Researcher: The target is a Toprim domain-containing protein from Thalassolituus, with this sequence: MKLPAEYKALVSAFDSLPGIGERAAGRMARWALNRAGGDELAQALQSALLSIRPCERCQIYISEDHCSVCDDLARGHEWLAVVAELEQAQILCDLGYSGQLFVLHGVLSPVAGVGPSQLPLAALQQRVSSIKPNTVYLLLTGSVEGDVTAQYLQRFLLDSHTLMQSFSDFIAQPMIGGAK

The starting minibinder is: DEELEEYDDELIESFRKLMDALAEEEDDPESRERIRRLFEEFERRADRKDLDFAEVWEALFDEYQRLRRRQ

Folding the sequences together gives this model.
């Protein structure tokens, strides 16, 4: 049986997703072709790719020039929290963190193909230089890849006061700038 | 100068732990040995220069990706 090249390409696209194997990718492809949800998924993906970009200052996703974190006048410049993932930045906000944020969108990882040039390190340096925080929290430790990333960034930001901590430990303590 | 060497030593040690963890995940002894040799090459290039860690890291990182693709 010979299937269309477009079907094979669709399965391959889903197979490329983290944690998705070939059998799951096949189910996702057939779902997309057999259900109205496939059209909605395609439109959402296209719209997001056309309009969303990382904020040049903090790397959260924005679709306009206004950034809800960087342009929040209530946020102080005394602390900059560097996190690996966007979800972690959201958690800090939900817990009342009131300093500045920076999202790496990854860690140094030979397996994932992420080296220093694939992380937004020039933007990080520029953000640190611009706001001159008293402390840069590198909330990256707790895994081997996160530890390497934290050490690399400490060396990279040598002119700044950096503190390494795990994200888990940071949020387990009274939140900096949070409710009394 | 001595403080910079301590930062460099800590970075190299953390990278060594990463490469050891990657090698431990390989079932094939030859693949494990190739990964360890890759780190040894990184360590030699890092050890005695005014080092641009980003440049050295990118070069050895690319070599690791080529090693994995052949498997």

Modeller: Every structure and effect described here is computed by a prediction model, not measured.

Researcher: True or false: the binder mutant with F53V and A54L binds the target less tightly than the starting design does.

Modeller: False; it is predicted to bind more tightly. In the binder's third helix, Phe53 and Ala54 only graze the target. Val53 now rests against target Arg155, and Leu54 reaches target Tyr152, Arg155 and Phe156, plausibly covering an aromatic patch that alanine is too short for. Binder Asp52 gains a salt bridge and Arg68 gains hydrogen bonds to the target backbone, while binder Glu58 loses its hydrogen bonds. This mutant becomes the working design.

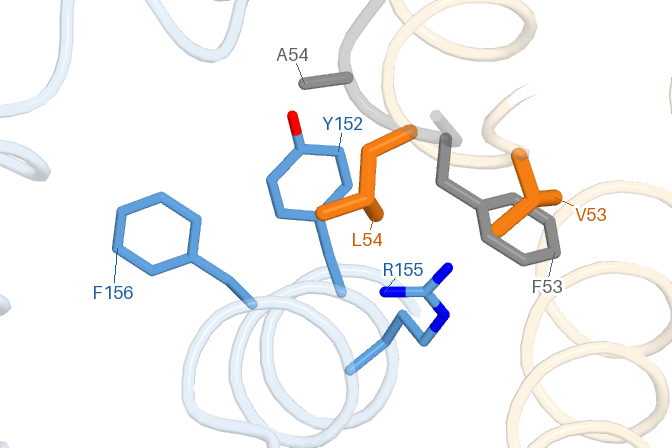
F53V and A54L near target Tyr152, Arg155 and Phe156, with the old binder laid onto the new pose, old side chains gray, new ones orange and target residues blue. Only one of the repeated predictions is pictured each time, with dashes for its possible hydrogen bonds; only those that persist from model to model count as bonds in the text.

Researcher: Does the V53I and Y64N mutant bind less or more avidly than the working design?

Modeller: Far less avidly, by prediction, so neither mutation is kept. Binder Ile53 meets target Arg155 as valine does. Further along the third helix, Tyr64 lies against target Pro110, which Asn64 hardly reaches, and binder Gln65 loses its hydrogen bond to that proline's backbone. Losing the ring against proline may be the cost, despite new contacts from the first helix.

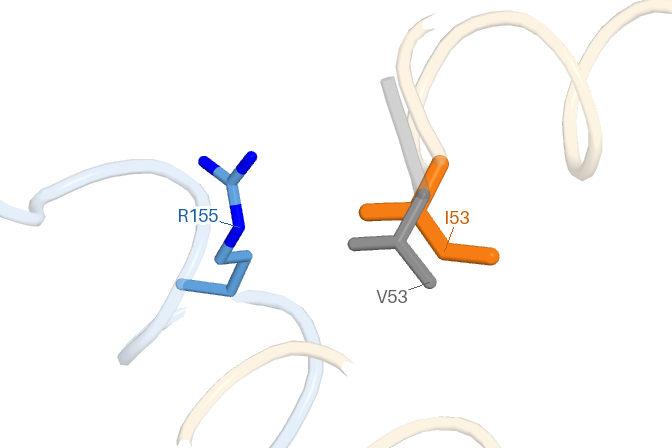
V53I beside target Arg155.

Researcher: Is complex formation favoured or disfavoured by E3L with F15T?

Modeller: Strongly favoured in the prediction, and both mutations join the working design. They sit in the binder's first helix, where position 3 has no consistent target contact and position 15 only brushes target Val148, before and after. Binder Tyr7 picks up contact with target Arg155 as binder Leu11 loses it. These small shifts don't explain so large a gain.

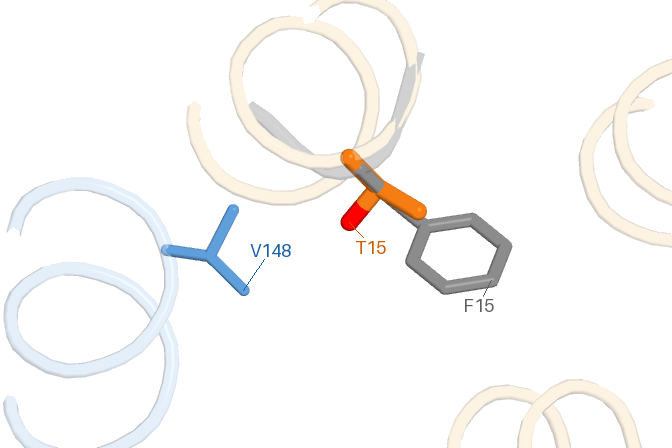
F15T beside target Val148.

Researcher: What is your best estimate: does K17R with Q65M strengthen, weaken or preserve binding?

Modeller: Preserves it, by the computed estimate, and the working design stands. Lysine or arginine at binder position 17 only skims target Val144. In the third helix, Met65 trades glutamine's hydrogen bond to the backbone of target Pro110 for packing against target Gly113, which suggests that bond is replaceable.

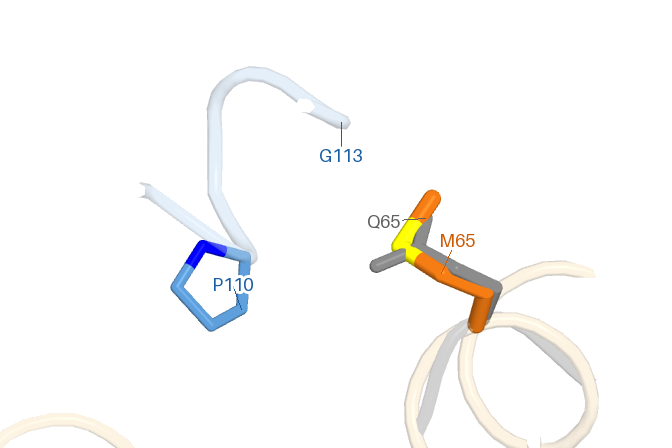
Q65M near target Pro110 and Gly113.

Researcher: What verdict would you give Y7L with L18M?

Modeller: Neutral; predicted binding is about flat, and neither is adopted. In the first helix, Leu7 retains tyrosine's contacts with target Gln154 and Arg155, though not Leu158. Binder Met18 sits against target Pro110, Val144 and Val148, as leucine does. A flexible nonpolar chain seems an adequate substitute on this hydrophobic patch.

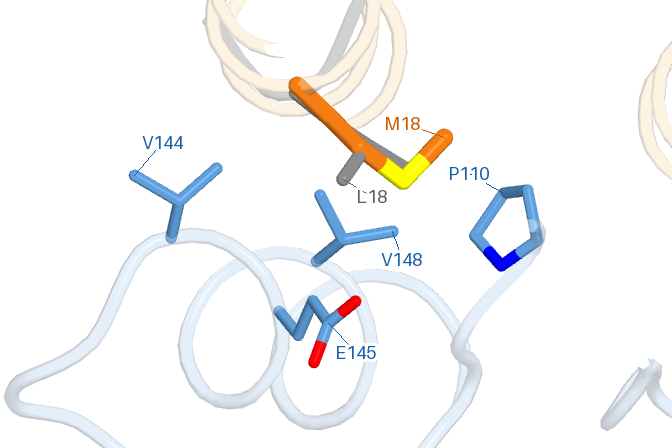
L18M among target Pro110, Val144, Glu145 and Val148.

Researcher: True or false: the W57A and F61E mutant binds less tightly than the working design.

Modeller: True, predicted binding is far weaker, and it is discarded. In the working design's third helix, Trp57 nestles against target Leu108, Pro116, Val148 and Tyr152, while binder Phe61 covers target Pro110 and the loop from Gly113 to Gly115. The mutant cannot be placed reliably. Removing one aromatic side chain and swapping the other for a charge probably strips away central hydrophobic packing, though their separate costs are unknown.

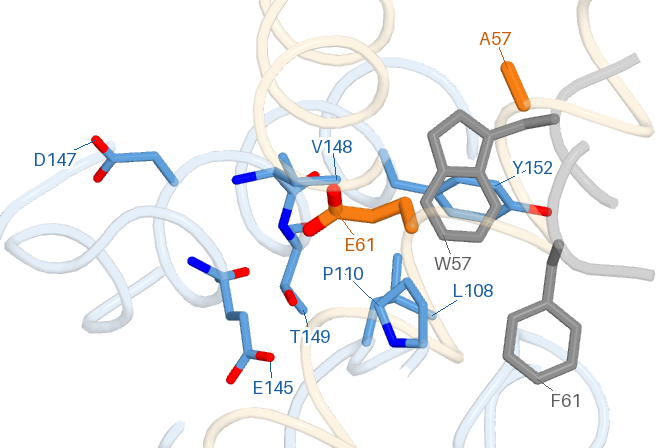
W57A and F61E laid onto the earlier design's pose, near target residues including Leu108, Pro110, Val148 and Tyr152.

Researcher: With E10D and L18N, does the binder hold the target less or more avidly?

Modeller: Much less avidly, as modelled, so both are dropped. This mutant's position on the target is uncertain. Binder Glu10 only grazes target Gln151 and Gln154, whereas binder Leu18 lies on target Pro110, Val144 and Val148. Polar asparagine facing that nonpolar surface is the likelier cause.

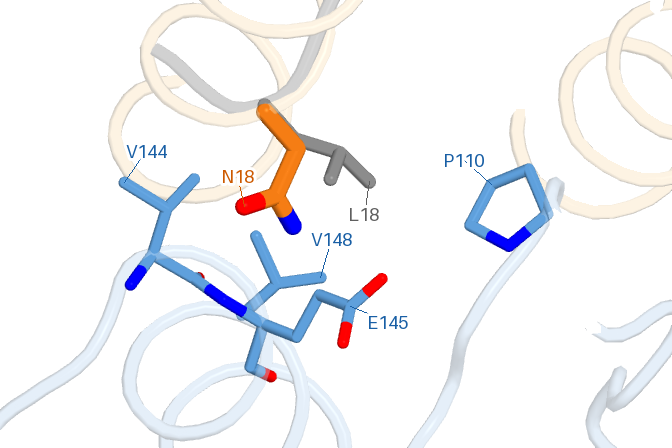
L18N laid onto the earlier design's pose, near target Pro110, Val144, Glu145 and Val148.

Researcher: Do L11Q and S14Q favour or disfavour the complex?

Modeller: They are predicted to disfavour it heavily and are not kept. In the first helix, Leu11 contacts target Gln151 and Tyr152, and Ser14 fits against target Val148 and Gln151. No dependable arrangement emerges for the mutant. Glutamine may be too polar at position 11, too long at position 14, or both.

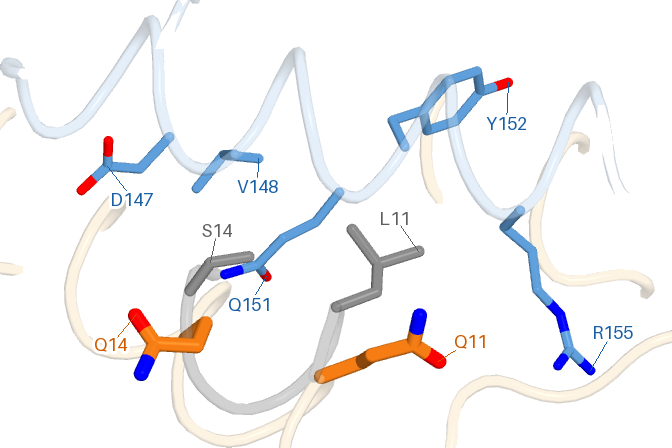
L11Q and S14Q near target Asp147, Val148, Gln151, Tyr152 and Arg155.

Researcher: Would you estimate that L54Y with F61L strengthens, weakens or preserves binding?

Modeller: Weakens it, by this prediction, so the working design is unchanged. Binder Tyr54 leaves leucine's site on target Tyr152, Arg155 and Phe156 for target Pro116 and Ser117. Binder Leu61 keeps most of phenylalanine's contacts but misses target Gly115, and binder Asp52 loses its salt bridge to target Arg155. Contacts gained elsewhere apparently don't compensate, and either mutation could be responsible.

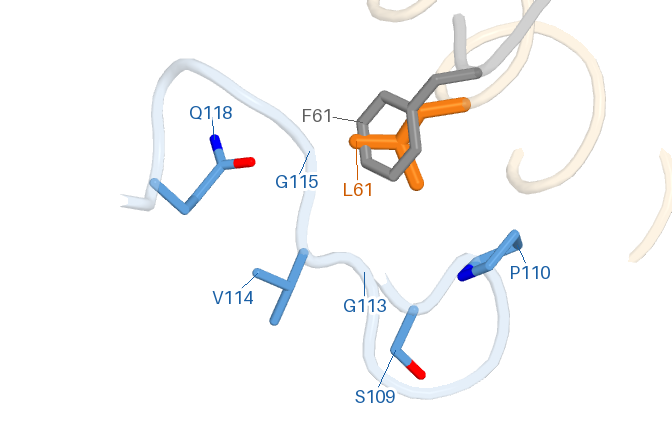
F61L near target Pro110, Gly113, Val114 and Gly115.

Researcher: What is your verdict on L54F with R68M?

Modeller: Neutral; modelled binding hardly moves, and neither is carried forward. Binder Phe54 covers the same patch as leucine. Near the end of the third helix, Met68 has no lasting target contact, giving up arginine's hydrogen bonds to the backbone of target Pro110 and Val111. The salt bridge from binder Asp52 also goes, so these polar links appear dispensable here.

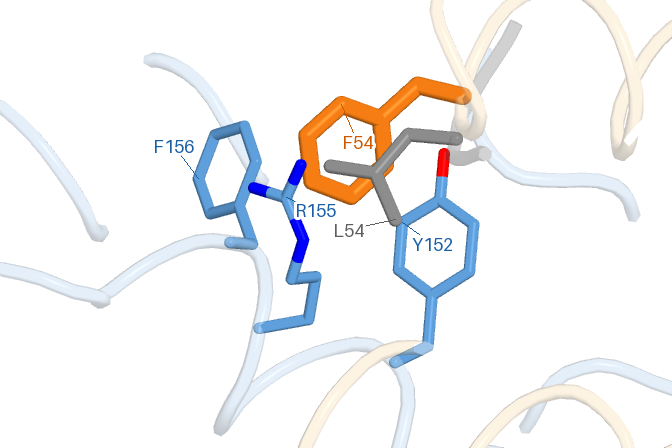
L54F against target Tyr152, Arg155 and Phe156.

Researcher: True or false: Y7I with E10F makes binding less tight.

Modeller: False; predicted binding is roughly equal, and the working design stays. Binder Ile7 holds target Gln154 and Arg155 but lets go of Leu158. Binder Phe10 settles on target Gln151, which glutamate only brushes, while binder Ser14 loses that contact. The gains and losses may cancel, or simply matter little.

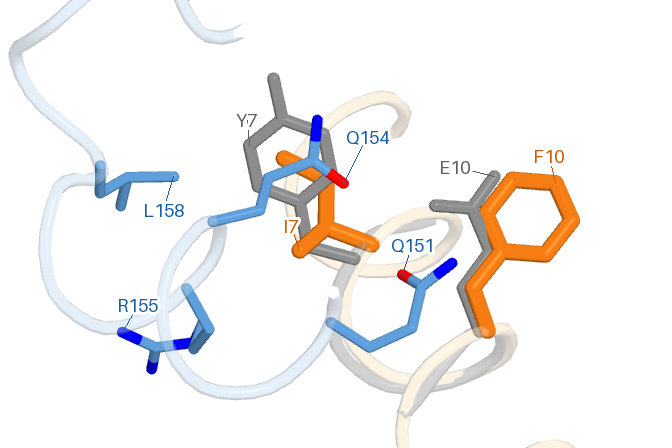
Y7I and E10F near target Gln151, Gln154, Arg155 and Leu158.

Researcher: Does the S14M and R68L mutant bind less or more avidly?

Modeller: Far less avidly in the prediction, and it is set aside. It has no trustworthy placement from which to read contacts. Binder Arg68 bonds to the target backbone, but its loss is tolerated in the mutant containing R68M. Suspicion therefore falls on binder Met14, which may not fit where little serine meets target Val148 and Gln151.

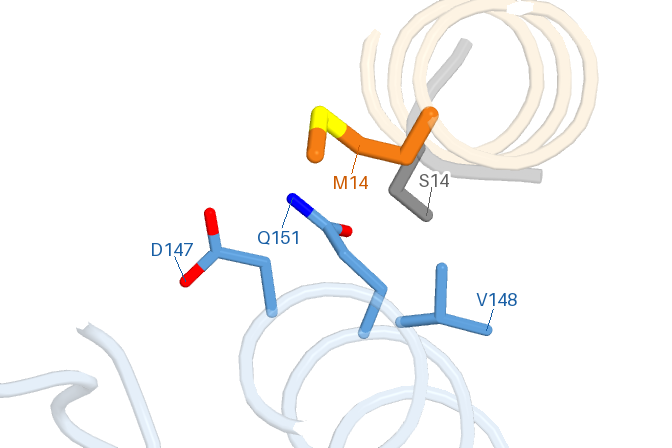
S14M near target Asp147, Val148 and Gln151.

Researcher: Is complex formation favoured or disfavoured by L4F with E10S?

Modeller: Neither; it is predicted to be about unaffected, and they are not adopted. Near the start of the first helix, Phe4 contacts target Leu158, whereas Leu4 contacts target Arg155. Binder Ser10, like glutamate, only skims target Gln151. Both positions seem peripheral enough to accept different chemistry.

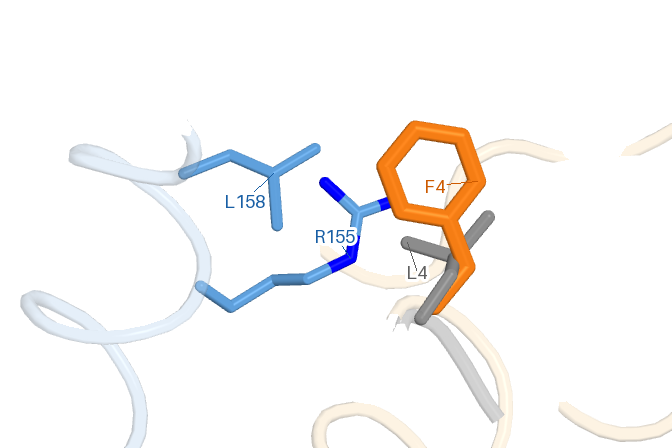
L4F near target Arg155 and Leu158.

Researcher: By your best estimate, does L18I with L54F strengthen, weaken or preserve binding?

Modeller: Weakens it greatly, as computed, so both are left out. Binder Phe54 again keeps leucine's contacts, with the Asp52 salt bridge lost as in the tolerated L54F and R68M mutant. Binder Ile18 keeps target Pro110 and Val144 but exchanges Val148 for Glu145, and binder Trp57 also loses target Val148. Since methionine is accepted at position 18, isoleucine's branching next to the backbone may be what upsets the packing.

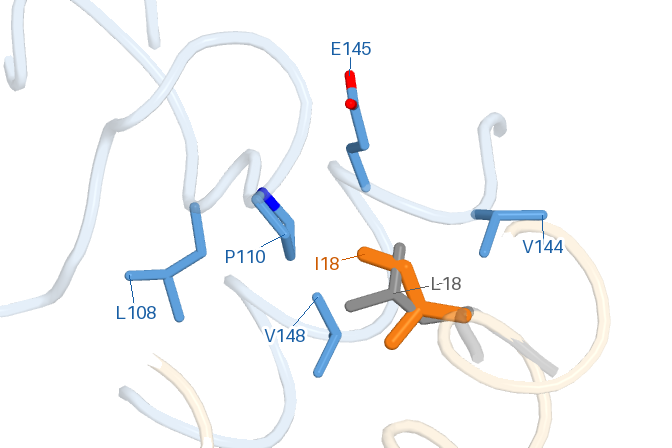
L18I among target Leu108, Pro110, Val144, Glu145 and Val148.

Researcher: What verdict do L4A and D8E get?

Modeller: Neutral; expected binding is about level, and the working design is retained. Binder Ala4 touches target Leu158 in place of Arg155. A helical turn away, Glu8 keeps aspartate's salt bridge with target Arg155, so either acid seems able to reach that positive charge.

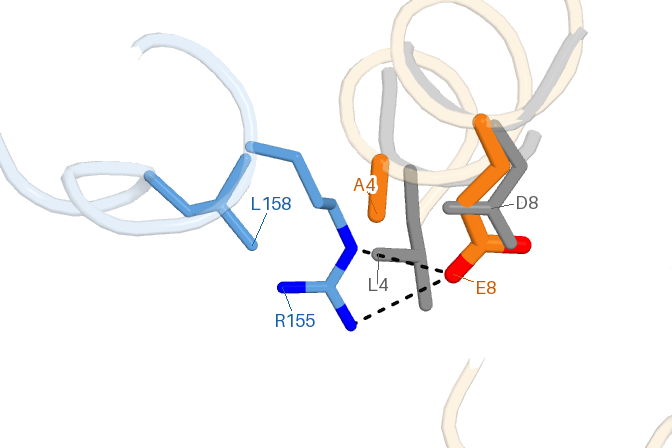
L4A and D8E near target Arg155 and Leu158.

Researcher: True or false: the E10Q and E58Y mutant binds less tightly.

Modeller: False; modelled binding is much the same, and neither is kept. Binder Gln10 remains at the fringe of target Gln151 and Gln154. In the third helix, Tyr58 leans on target Pro116 as glutamate does, so the ring appears to add little.

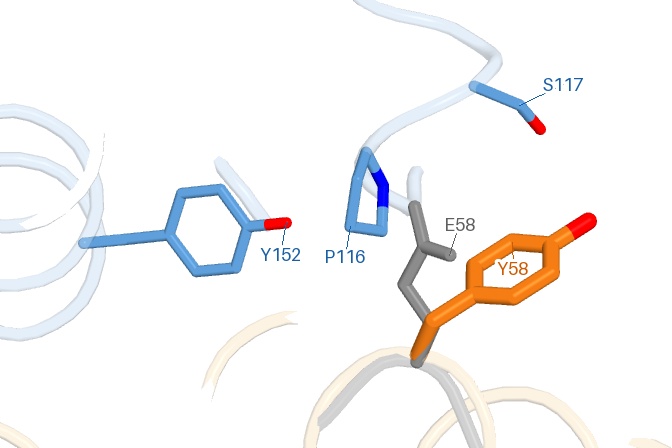
E58Y near target Pro116, Ser117 and Tyr152.

Researcher: Does D8E with L54Y make binding less or more avid?

Modeller: Less avid, by prediction, so they are not taken up. Binder Glu8 retains the salt bridge to target Arg155. Binder Tyr54 keeps leucine's contacts and adds hydrogen bonds to the backbone of target Arg155 and Phe156, while binder Val53 loses its contact with that arginine. D8E is tolerated alongside L4A, and both mutants containing L54Y fare worse, so tyrosine's hydroxyl may cost more to accommodate than it repays.

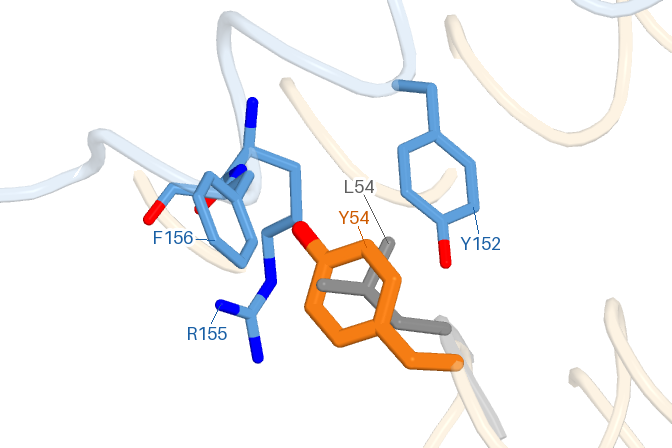
L54Y against target Tyr152, Arg155 and Phe156.

Researcher: Is the complex favoured or disfavoured by S14Q with F61W?

Modeller: Strongly disfavoured in the prediction, and neither is kept. The mutant finds no reliable position on the target. Tryptophan may be too bulky where binder Phe61 lies along target Pro110 and Gly113 to Gly115. However, every mutant that enlarges binder Ser14 fares far worse, so crowding against target Val148 and Gln151 could be enough.

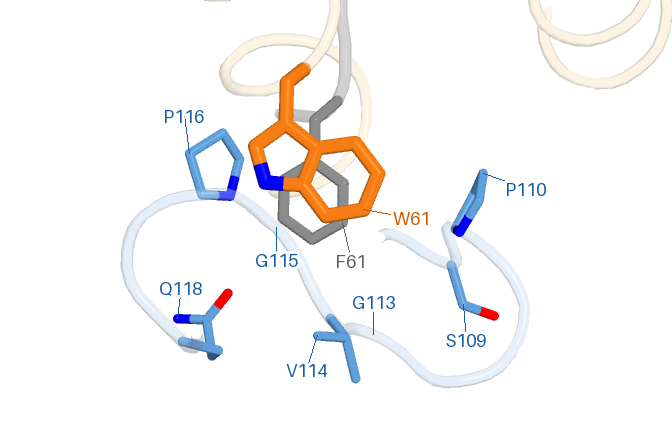
F61W near target Pro110, Gly113, Val114, Gly115 and Pro116.

Researcher: Which design is best overall?

Modeller: The one carrying E3L, F15T, F53V and A54L. It is predicted to bind far better than the starting design, with a confidently modelled interface. Its sequence is: DELLEEYDDELIESTRKLMDALAEEEDDPESRERIRRLFEEFERRADRKDLDVLEVWEALFDEYQRLRRRQ

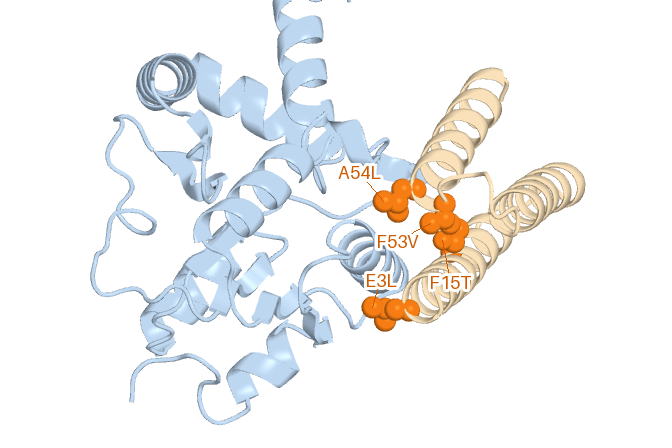
The whole final complex, with the target pale blue, the binder pale orange and the side chains from E3L, F15T, F53V and A54L as orange spheres.

Researcher: What does this target want from a binder?

Modeller: The predictions favour two helices laying nonpolar side chains over the target's Pro110 region and its Val144 to Phe156 helix. Because the mutations come in pairs, preferences at single positions are inferences. On the binder, the centre favours aromatic Trp57 and Phe61, a ring at Tyr64, leucine or methionine at 18, nonpolar Leu11 and small Ser14. Leucine or phenylalanine suits position 54, beside Val53, and either acid at 8 pairs with target Arg155. Binder Leu3 and Thr15 are favoured together, for reasons the contacts don't reveal.

Binder positions 4, 7, 10, 17, 58, 65 and 68 each tolerate some change. The predictions argue against enlarging position 14, putting asparagine or isoleucine at 18, placing tyrosine at 54, or stripping the aromatic side chains from 57, 61 and 64.